# Substitutions in a helical minibinder against a Rieske domain protein

The surface covered by this binder combined a helix rich in small and hydrophobic residues, near the target's N terminus, with a patch made largely of loops and dotted with acidic and basic side chains. The target was a Rieske domain-containing protein from Alphaproteobacteria, and the binder was a 63-residue minibinder with three helices.

Target sequence: MDDHPTRRSVVLGSLVACASAASARAADDDDPRKEKRPQKGDVLVFSEGEREGRTITPDDLKAGDPPVHAWPKDAANAIVRDGSRLNEVLIIRLDPNELDDDTRPRAAEGIVAYSAICSHAGCPVTAWIKASEGNDDVFKCMCHNSEYDPRRGAQVVFGPAPRRLAALPLIIKDGALVVAAPFIGKVGGQQG

Starting binder sequence: NFLYYFYYYYDELPPEFRRLFRLFLRYFRYFRRARDPADRAFWERRAQRRLQRLQELRRRQQQ

Computed backbone of the complex, before any changes:
């Protein structure tokens, strides 16, 4: 028996039903705290993958693993800040000895975090690959090939991006990974 | 009928299935409301990824 005669037909019919269900839950999705930038005291949750929605712990982040994408979460109010794409965060554990003097105080046991939104045209920064110039892996935005070095405050090391990615300072507090301060620097694409 | 099946059997599905469906509805709603092309593309991809995950979970459940 074919449970899915056509994907297009099922999707179209289901999108109407889903739109009705989405309307019934619109009040929770419209909480203005979902659009607020990360704040001191927030935790971080995986924004994708099999662990999506789970709070990220320091042990989830191994040296040598690629970065993860996350949303900040107001833990006290259980509000995931996924109402603005400008809130998505890249997180990676690096060797603390490789961090520059500006980056090290913002790191928690080598764990650093940055805005996941390219400063050029506002595309998501999705790749972790060997730098065009050098031997280390870097963040790369695939829209226009901007590359950012997380060891140096996500400084632009290749491509057209006009600014580094905004940094999100982290601490480990009672074993938990916590946002220590709001973003440092401008978030988003070129608008100054 | 994939999402139609979901509505009729929602409470009988694993919690991960229900969570993914709520995220799909949320991100699809953001997609429908977005006026800026970058926002629309962003939320479309997020909704599509949840739909793909729902389809994968259903396939595993049917094995």
């Amino acid at each position: 028996m074919d449970d899915h005669p056509t994907r297009r037909s099922v999707v179209l019919g289901s999108l109407v039903a889903c739109a009705s269900a989405a309307s019934a839950r619109a009040a929770d999705d419209d909480d203005p705290r979902k659009e607020k930038r990360p704040q001191k005291g927030d935790v971080l949750v995986f924004s994708e993958g099999e662990r999506e929605g789970r709070t990220i712990t320091p042990d989830d982040l191994k040296a040598g693993d690629p970065p993860v994408h996350a949303w900040p979460k107001d833990a006290a109010n259980a509000i995931v800040r996924d109402g603005s794409r400008l809130n998505e965060v890249l997180i990676i554990r690096l060797d603390p000895n490789e961090l520059d003097d500006d980056t090290r105080p913002r790191a928690a046991e080598g764990i650093v975090a940055y805005s996941a939104i390219c400063s050029h045209a506002g595309c998501p920064v999705t790749a972790w690959i060997k730098a065009s110039e050098g031997n280390d892996d870097v963040f790369k935005c695939m829209c226009h090939n901007s590359e950012y070095d997380p060891r140096r405050g996500a400084q632009v090391v290749f491509g057209p991006a006009p600014r580094r990615l905004a940094a999100l300072p982290l601490i480990i507090k009672d074993g938990a990974l916590v946002v220590a301060a709001p973003f440092i620097g401008k978030v988003g694409g070129q608008q100054g | 009928n994939f999402l139609y099946y979901f509505y009729y059997y929602y409470d009988e599905l694993p919690p991960e299935f229900r969570r993914l469906f709520r995220l799909f509805l949320r991100y699809f709603r953001y997609f429908r409301r977005a006026r800026d092309p970058a926002d629309r593309a962003f939320w479309e991809r997020r909704a599509q990824r949840r739909l793909q995950r729902l389809q994968e979970l259903r396939r595993r459940q049917q094995q």

All structures and changes in binding described here were computed, not measured. A script chose the substitutions, making each variant from the best design so far. The starting design could not be placed on the target with any confidence.

## Leu23→Ile and Arg33→Gln

With Leu23→Ile and Arg33→Gln, both in the binder's second helix, predicted affinity for the target worsened. One substitution moved a hydrophobic branch closer to the backbone, and the other removed a positive charge. Neither design had a reliable pose, so contacts could not explain the difference. The starting design was retained.

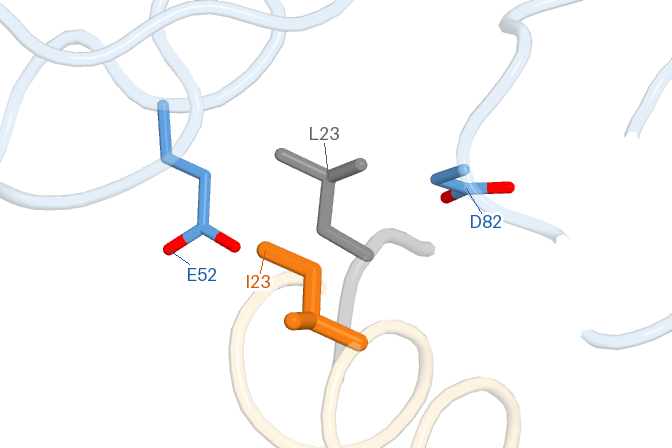
Binder Leu23→Ile near target Glu52 and Asp82, with the old side chain in gray, the new one in orange and target residues in blue. These views use one predicted model apiece and draw its polar contacts as dashes; the text goes by what most predictions agree on, which may be fewer bonds.

## Ala41→Val

The Ala41→Val variant, set against the starting design, was predicted to be a stronger binder. The complex now had a defined pose, yet Val41, in the binder's third helix, made no consistent contact with the target. The larger side chain may have helped the binder's own helices fit together, but the interface offered no direct explanation. Val41 was carried forward.

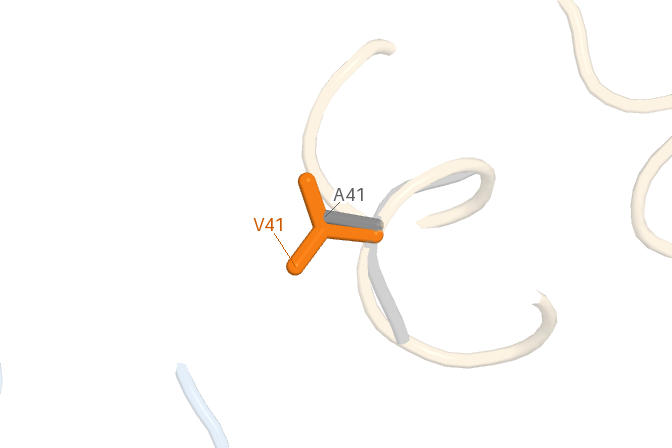
Binder Ala41→Val, with the old binder laid onto the new pose and no target residue near enough to draw.

## Leu23→Phe and Asp39→Glu

In the model, Leu23→Phe with Asp39→Glu was a probable impairment, and a large one. The binder's Leu23 had rested against target Glu52, while Asp39, in the third helix, had formed a salt bridge with target Arg85. The variant had no dependable pose. Glutamate kept the charge, but its extra methylene could have put the carboxylate out of register with the arginine. That effect was not tested alone, and the pair was dropped.

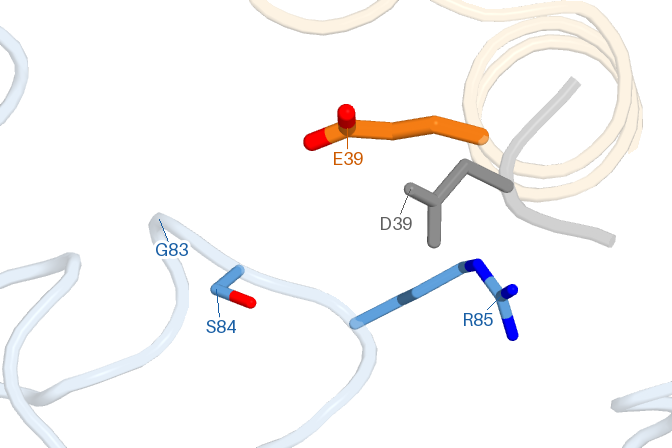
Binder Asp39→Glu beside target Gly83, Ser84 and Arg85.

## Tyr30→Phe and Arg46→Leu

After Tyr30→Phe and Arg46→Leu, computed affinity fell sharply. Tyr30, in the binder's second helix, had hydrogen-bonded to the backbone of target Asp29 and lain against Gly83. Binder Arg46, in the third helix, had paired with target Glu88. Each substitution removed the polar group responsible for a bond, and the binder could no longer be placed reliably. Either loss might have been enough, and neither substitution was kept.

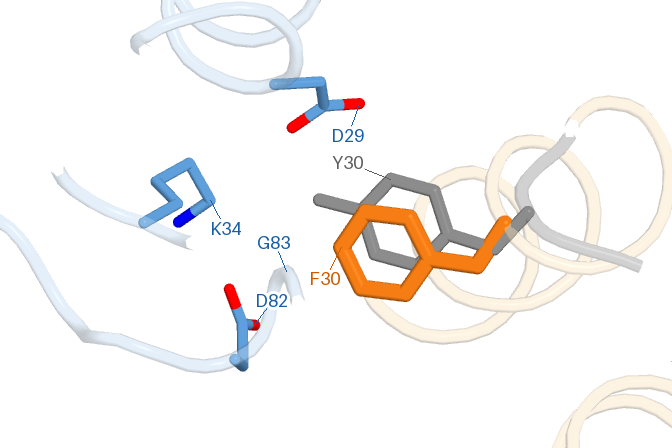
Binder Tyr30→Phe, laid onto the earlier design's pose, with target Asp29, Lys34, Asp82 and Gly83.

## Arg22→His and Arg26→Phe

The variant carrying Arg22→His and Arg26→Phe was modelled as a far weaker binder than the best design so far. Both arginines, in the binder's second helix, had sat near target Arg25, and Arg26 was also close to target Lys34, so some repulsion stood to be relieved. But Arg26 had also made salt bridges with target Asp29 and Asp82, which phenylalanine could not supply. That loss plausibly outweighed any relief. The pose became uncertain, and both arginines stayed.

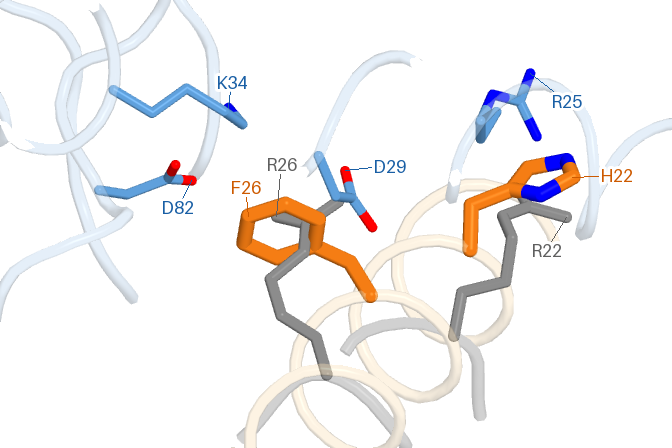
Binder Arg26→Phe and Arg22→His among target Arg25, Asp29, Lys34 and Asp82.

## Arg22→Trp and Arg46→Asn

Arg22→Trp with Arg46→Asn came out as a probable severe setback for predicted binding. Tryptophan removed the like charge near target Arg25 but added a bulky ring, while the short, neutral asparagine could not preserve the salt bridge to target Glu88. No trustworthy pose remained. Each position had already figured in an unfavorable pair, so the blame could not be divided, and the variant was set aside.

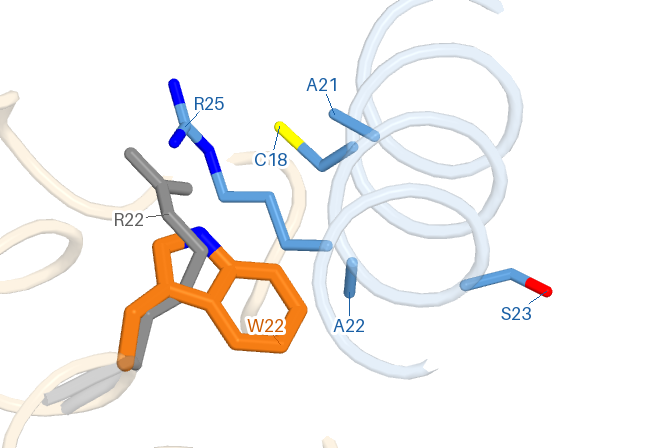
Binder Arg22→Trp, laid onto the earlier design's pose, near target Cys18, Ala21, Ala22, Ser23 and Arg25.

## Asp11→Phe and Arg26→Asn

With Asp11→Phe and Arg26→Asn, predicted affinity stayed about the same. Asp11, in the binder's first helix, had lacked a regular partner, whereas Phe11 lay against target Cys18 and Ala21. Binder Asn26 exchanged the arginine's salt bridges for a hydrogen bond to target Asp82.

The pose also shifted. Among other changes, binder Tyr27 gained hydrogen bonds to target Glu52 and Trp71, while binder Asp36 lost its salt bridge to target Arg85. Gains and losses may have cancelled, and the best design so far was unchanged.

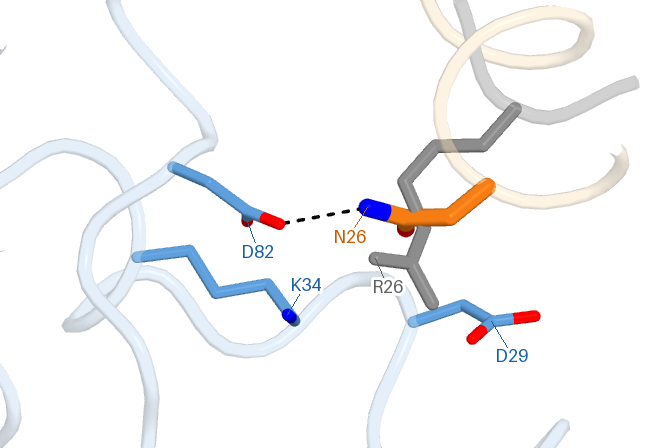
Binder Arg26→Asn with target Asp29, Lys34 and Asp82.

## Trp43→Phe

Compared with the best design so far, the Trp43→Phe variant was predicted to bind more strongly. The tryptophan, in the binder's third helix, had touched target Trp71, Ser84 and Arg85. Phenylalanine settled instead along Asp82, Gly83 and Ser84, and the binder moved.

Binder Tyr27 gained a hydrogen bond to target Trp71, and binder Tyr30 switched its hydrogen bond from the backbone of target Asp29 to Asp82, although binder Phe42 lost contact with target Glu88. The smaller ring probably allowed a better seat against this loop. Phe43 was carried forward.

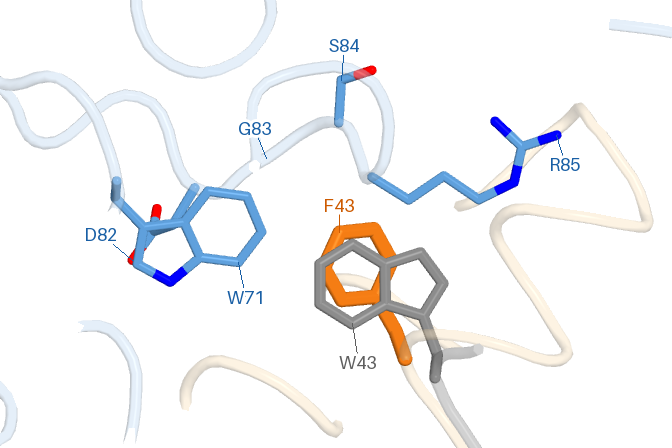
Binder Trp43→Phe with target Trp71 and the stretch from Asp82 to Arg85.

## Tyr4→Ile and Ala38→Gln

Tyr4→Ile together with Ala38→Gln was a probable improvement in modelled binding. Tyr4, in the binder's first helix, had only grazed target Ser14 and Cys18, and isoleucine made no lasting contact. In the third helix, Gln38 kept alanine's contact with target Arg85 and added hydrogen bonds to that residue and to the backbone of target Ala121. Binder Tyr30 also came to rest against target Asp29. The reach of glutamine's amide was an appealing explanation, though no variant isolated it. Both substitutions were kept.

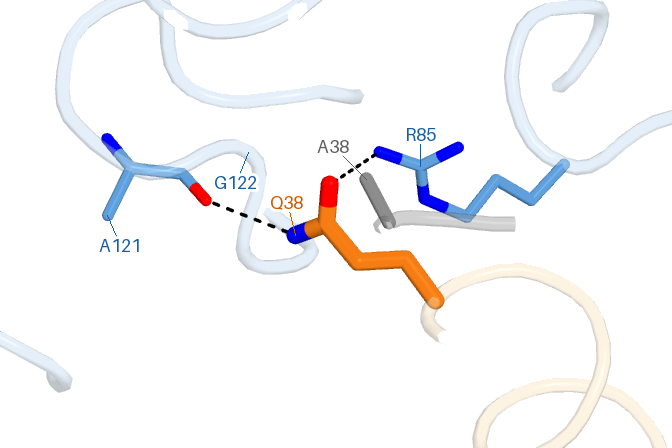
Binder Ala38→Gln beside target Arg85, Ala121 and Gly122.

## Phe28→Lys and Arg33→Gln

Following Phe28→Lys and Arg33→Gln in the second helix, expected affinity dropped steeply. Binder Phe28 had brushed target Val16, and lysine found no stable partner. The salt bridge from binder Arg33 to target Asp30 dwindled to a glancing contact with glutamine.

In the shifted pose, binder Arg53 paired with target Glu50, but binder Tyr30 lost a hydrogen bond to target Lys34. Both the missing bridge to Asp30 and a new charge near the target's hydrophobic helix could have contributed. The pair was discarded.

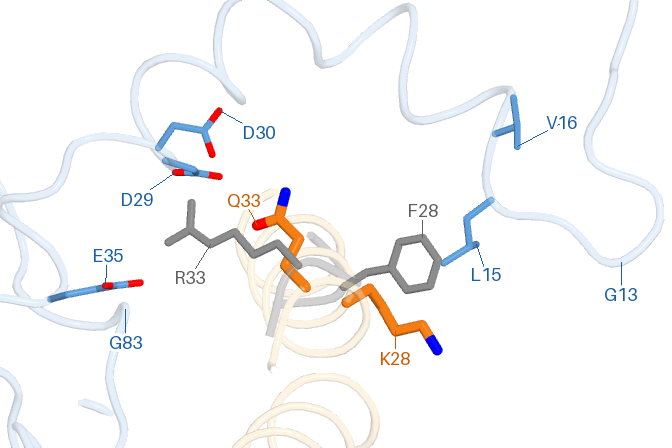
Binder Arg33→Gln and Phe28→Lys with target residues including Leu15, Val16, Asp29 and Asp30.

## Tyr30→Lys

The Tyr30→Lys variant was computed to be a much weaker binder than the best design so far. The tyrosine had nestled among target Asp29, Lys34, Asp82 and Gly83, hydrogen-bonding to Lys34 and Asp82. With lysine there was no convincing pose. A positive charge might seem suited to the aspartates, but it would also have faced target Lys34, and a flexible chain probably could not replace the flat ring. Tyr30 stayed.

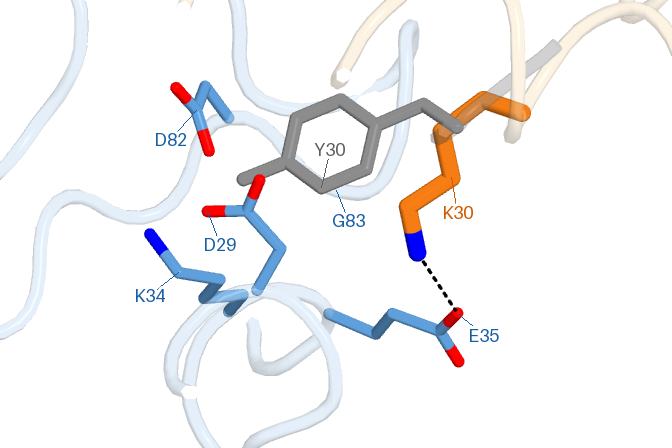
Binder Tyr30→Lys among target Asp29, Lys34, Glu35, Asp82 and Gly83.

## Arg26→Tyr

By prediction, Arg26→Tyr was a probable large impairment. The tyrosine was well supplied with contacts, touching target Asp29, Lys34 and Asp82 and hydrogen-bonding to Asp82 and the backbone of Gly83. However, arginine's salt bridges to the aspartates were gone.

Its neighbors changed too. Binder Leu23 and Tyr27 lost their contacts with target Glu52, Tyr27 bonded to target Asp82, and binder Tyr30 came away from target Asp29. The ring may have made its own contacts at its neighbors' expense, and it was not kept.

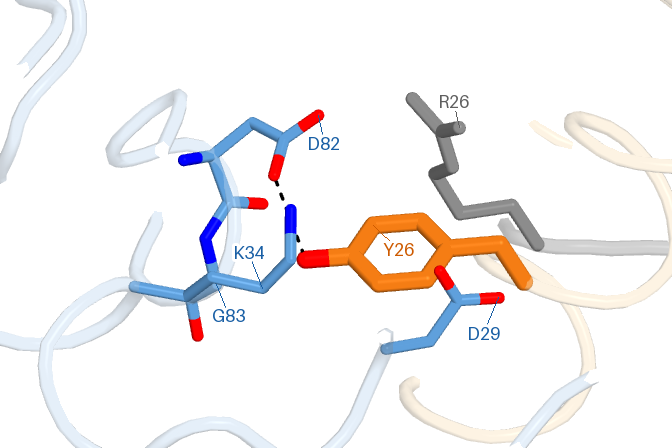
Binder Arg26→Tyr with target Asp29, Lys34, Asp82 and Gly83.

## Asp11→Glu and Tyr27→Lys

With Asp11→Glu and Tyr27→Lys, modelled affinity worsened greatly. By this stage binder Asp11 had acquired a salt bridge to target Arg25, which the longer glutamate did not maintain. In the second helix, Lys27 traded tyrosine's hydrogen bonds to target Glu52 and Trp71 for a salt bridge to Asp82. Binder Arg19 also gained a bond to the backbone of target Glu52. These additions apparently fell short of what was lost at one or both positions, and the pair was rejected.

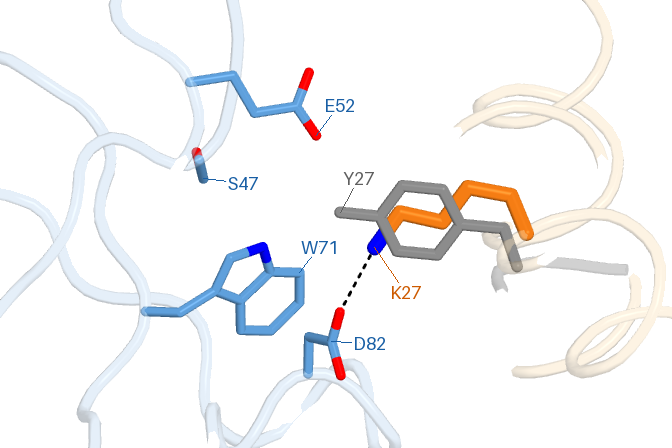
Binder Tyr27→Lys near target Ser47, Glu52, Trp71 and Asp82.

## Leu23→Phe and Arg26→Lys

The variant with Leu23→Phe and Arg26→Lys, set against the best design so far, was a stronger binder in the prediction. Binder Phe23 lay against target Glu52, as leucine had. Lys26 kept the salt bridge to target Asp82, gave up the one to Asp29, and no longer held a like charge close to target Lys34.

Elsewhere, binder Arg19 bonded to the backbone of target Glu52 and binder Leu25 reached target Ala22, while binder Tyr27 and Tyr30 lost their respective hydrogen bonds to target Glu52 and Lys34. Reduced repulsion or the broader ring at position 23 could have helped. Both substitutions were carried forward, and the result cast suspicion on Asp39→Glu in the earlier pairing with Phe23, although the background had since changed.

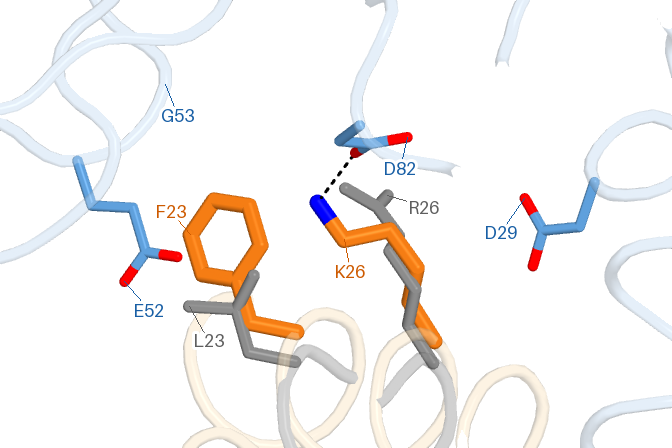
Binder Arg26→Lys and Leu23→Phe with target Asp29, Glu52, Gly53 and Asp82.

## Leu25→Gln

Leu25→Gln was probably a wash for predicted binding. The leucine, in the binder's second helix, had rested on target Cys18 and Ala22, and glutamine made no persistent contact. Binder Tyr7 and Tyr10 also came away from target Ala21 and Arg25, respectively. The contacts did not explain why these losses cost so little. Leu25 was retained.

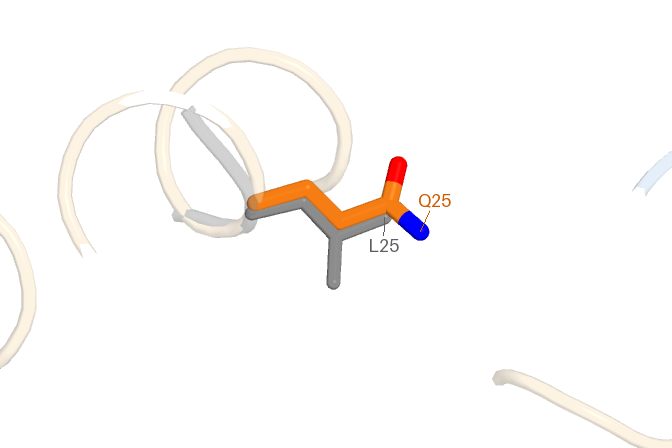
Binder Leu25→Gln, with the old binder laid onto the new pose and no target residue close enough to show.

## Phe42→Leu

After Phe42→Leu, computed affinity fell a long way. From the binder's third helix, phenylalanine had spanned target Trp71, Arg85 and Pro124, whereas leucine reached only Arg85. Neighboring binder Phe43 lost contact with target Ser84. Binder Arg19 rearranged to form a salt bridge with target Glu52, but such gains evidently did not compensate. Hydrophobicity alone seemed insufficient here, where a broad aromatic face could meet both tryptophan and proline. Phe42 stayed.

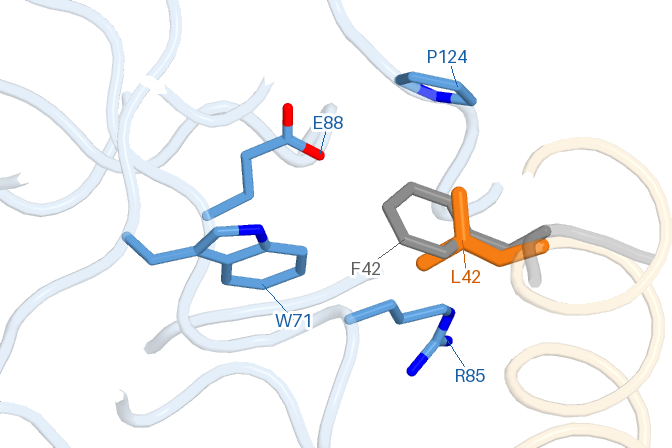
Binder Phe42→Leu among target Trp71, Arg85, Glu88 and Pro124.

## Tyr30→Arg

The Tyr30→Arg variant was predicted to bind more weakly than the best design so far. Arginine kept the contact with target Gly83 and engaged Asp29 through a salt bridge and a backbone hydrogen bond. It lost tyrosine's hold on target Asp82, however, and brought positive charge near target Lys34. Its flat guanidinium may have imitated the ring better than lysine had, though the two were tried in different backgrounds. Tyrosine was kept.

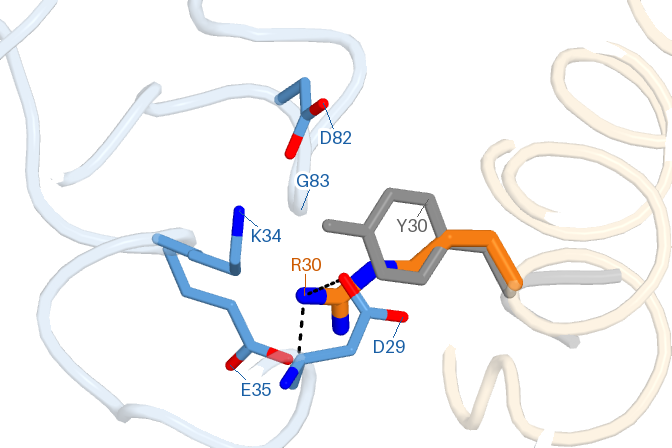
Binder Tyr30→Arg among target Asp29, Lys34, Glu35, Asp82 and Gly83.

## Glu44→Phe and Arg46→His

Glu44→Phe with Arg46→His, both in the third helix, was a probable impairment in the model. Neither side chain at binder position 44 engaged the target consistently. Arg46 had made a salt bridge with target Glu88 and a hydrogen bond to the backbone of target Ser47, and the shorter, mostly neutral histidine only skimmed them. Binder Tyr10, Leu25 and Phe28 also lost contacts along the target's helical region. Losing the arginine was the more direct explanation, but an indirect effect of Phe44 remained possible. Neither was adopted.

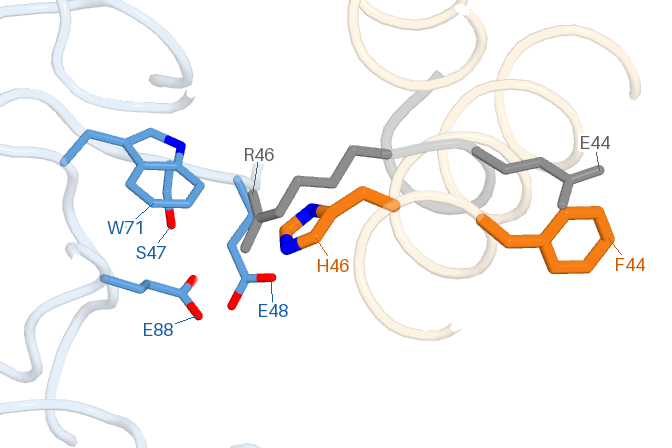
Binder Arg46→His and Glu44→Phe with target Ser47, Glu48, Trp71 and Glu88.

## The final design and what the target favored

The best design overall carried Tyr4→Ile, Leu23→Phe, Arg26→Lys, Ala38→Gln, Ala41→Val and Trp43→Phe. It was predicted to bind far better than the starting design, with a confidently modelled interface.

Final binder sequence: NFLIYFYYYYDELPPEFRRLFRFFLKYFRYFRRARDPQDRVFFERRAQRRLQRLQELRRRQQQ

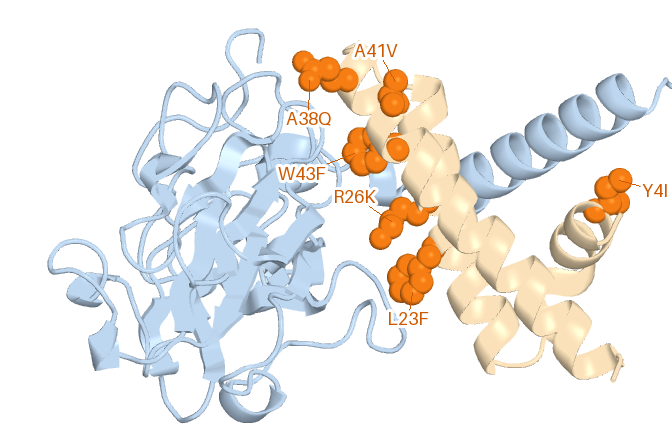
The whole final complex, with the target in pale blue, the binder in pale orange and side chains that differ from the start as orange spheres.

The predictions favored an interface centered on target Trp71 and the stretch from Asp82 to Arg85. Single substitutions gave the clearest preferences: tyrosine at binder position 30, offering a ring and a hydroxyl to target Asp82; phenylalanine over leucine at 42, spanning target Trp71, Arg85 and Pro124; and phenylalanine over the bulkier tryptophan at 43. Valine was preferred to alanine at 41 despite having no regular target partner.

Around that center, the predictions favored polar side chains of suitable charge and reach, though most of this evidence came from paired substitutions. Binder Lys26 met target Asp82, Tyr27 met Trp71, Gln38 and Asp39 met Arg85, Arg33 met Asp30, Arg46 met Glu88, and Asp11 met Arg25. Charge at position 26 was not indispensable, since asparagine was tolerated alongside Phe11. Binder Phe21, Phe24, Leu25 and Phe28 covered the target's hydrophobic helix, with position 25 also accepting glutamine.

The predictions argued against aromatic rings at binder position 26 and basic residues in place of Tyr30. Less certainly, they disfavored lysine at 27 or 28, shorter replacements for Arg33 or Arg46, and lengthening Asp11 or Asp39 to glutamate. A new salt bridge or hydrogen bond did not ensure stronger predicted binding when it came at the cost of contacts already in place.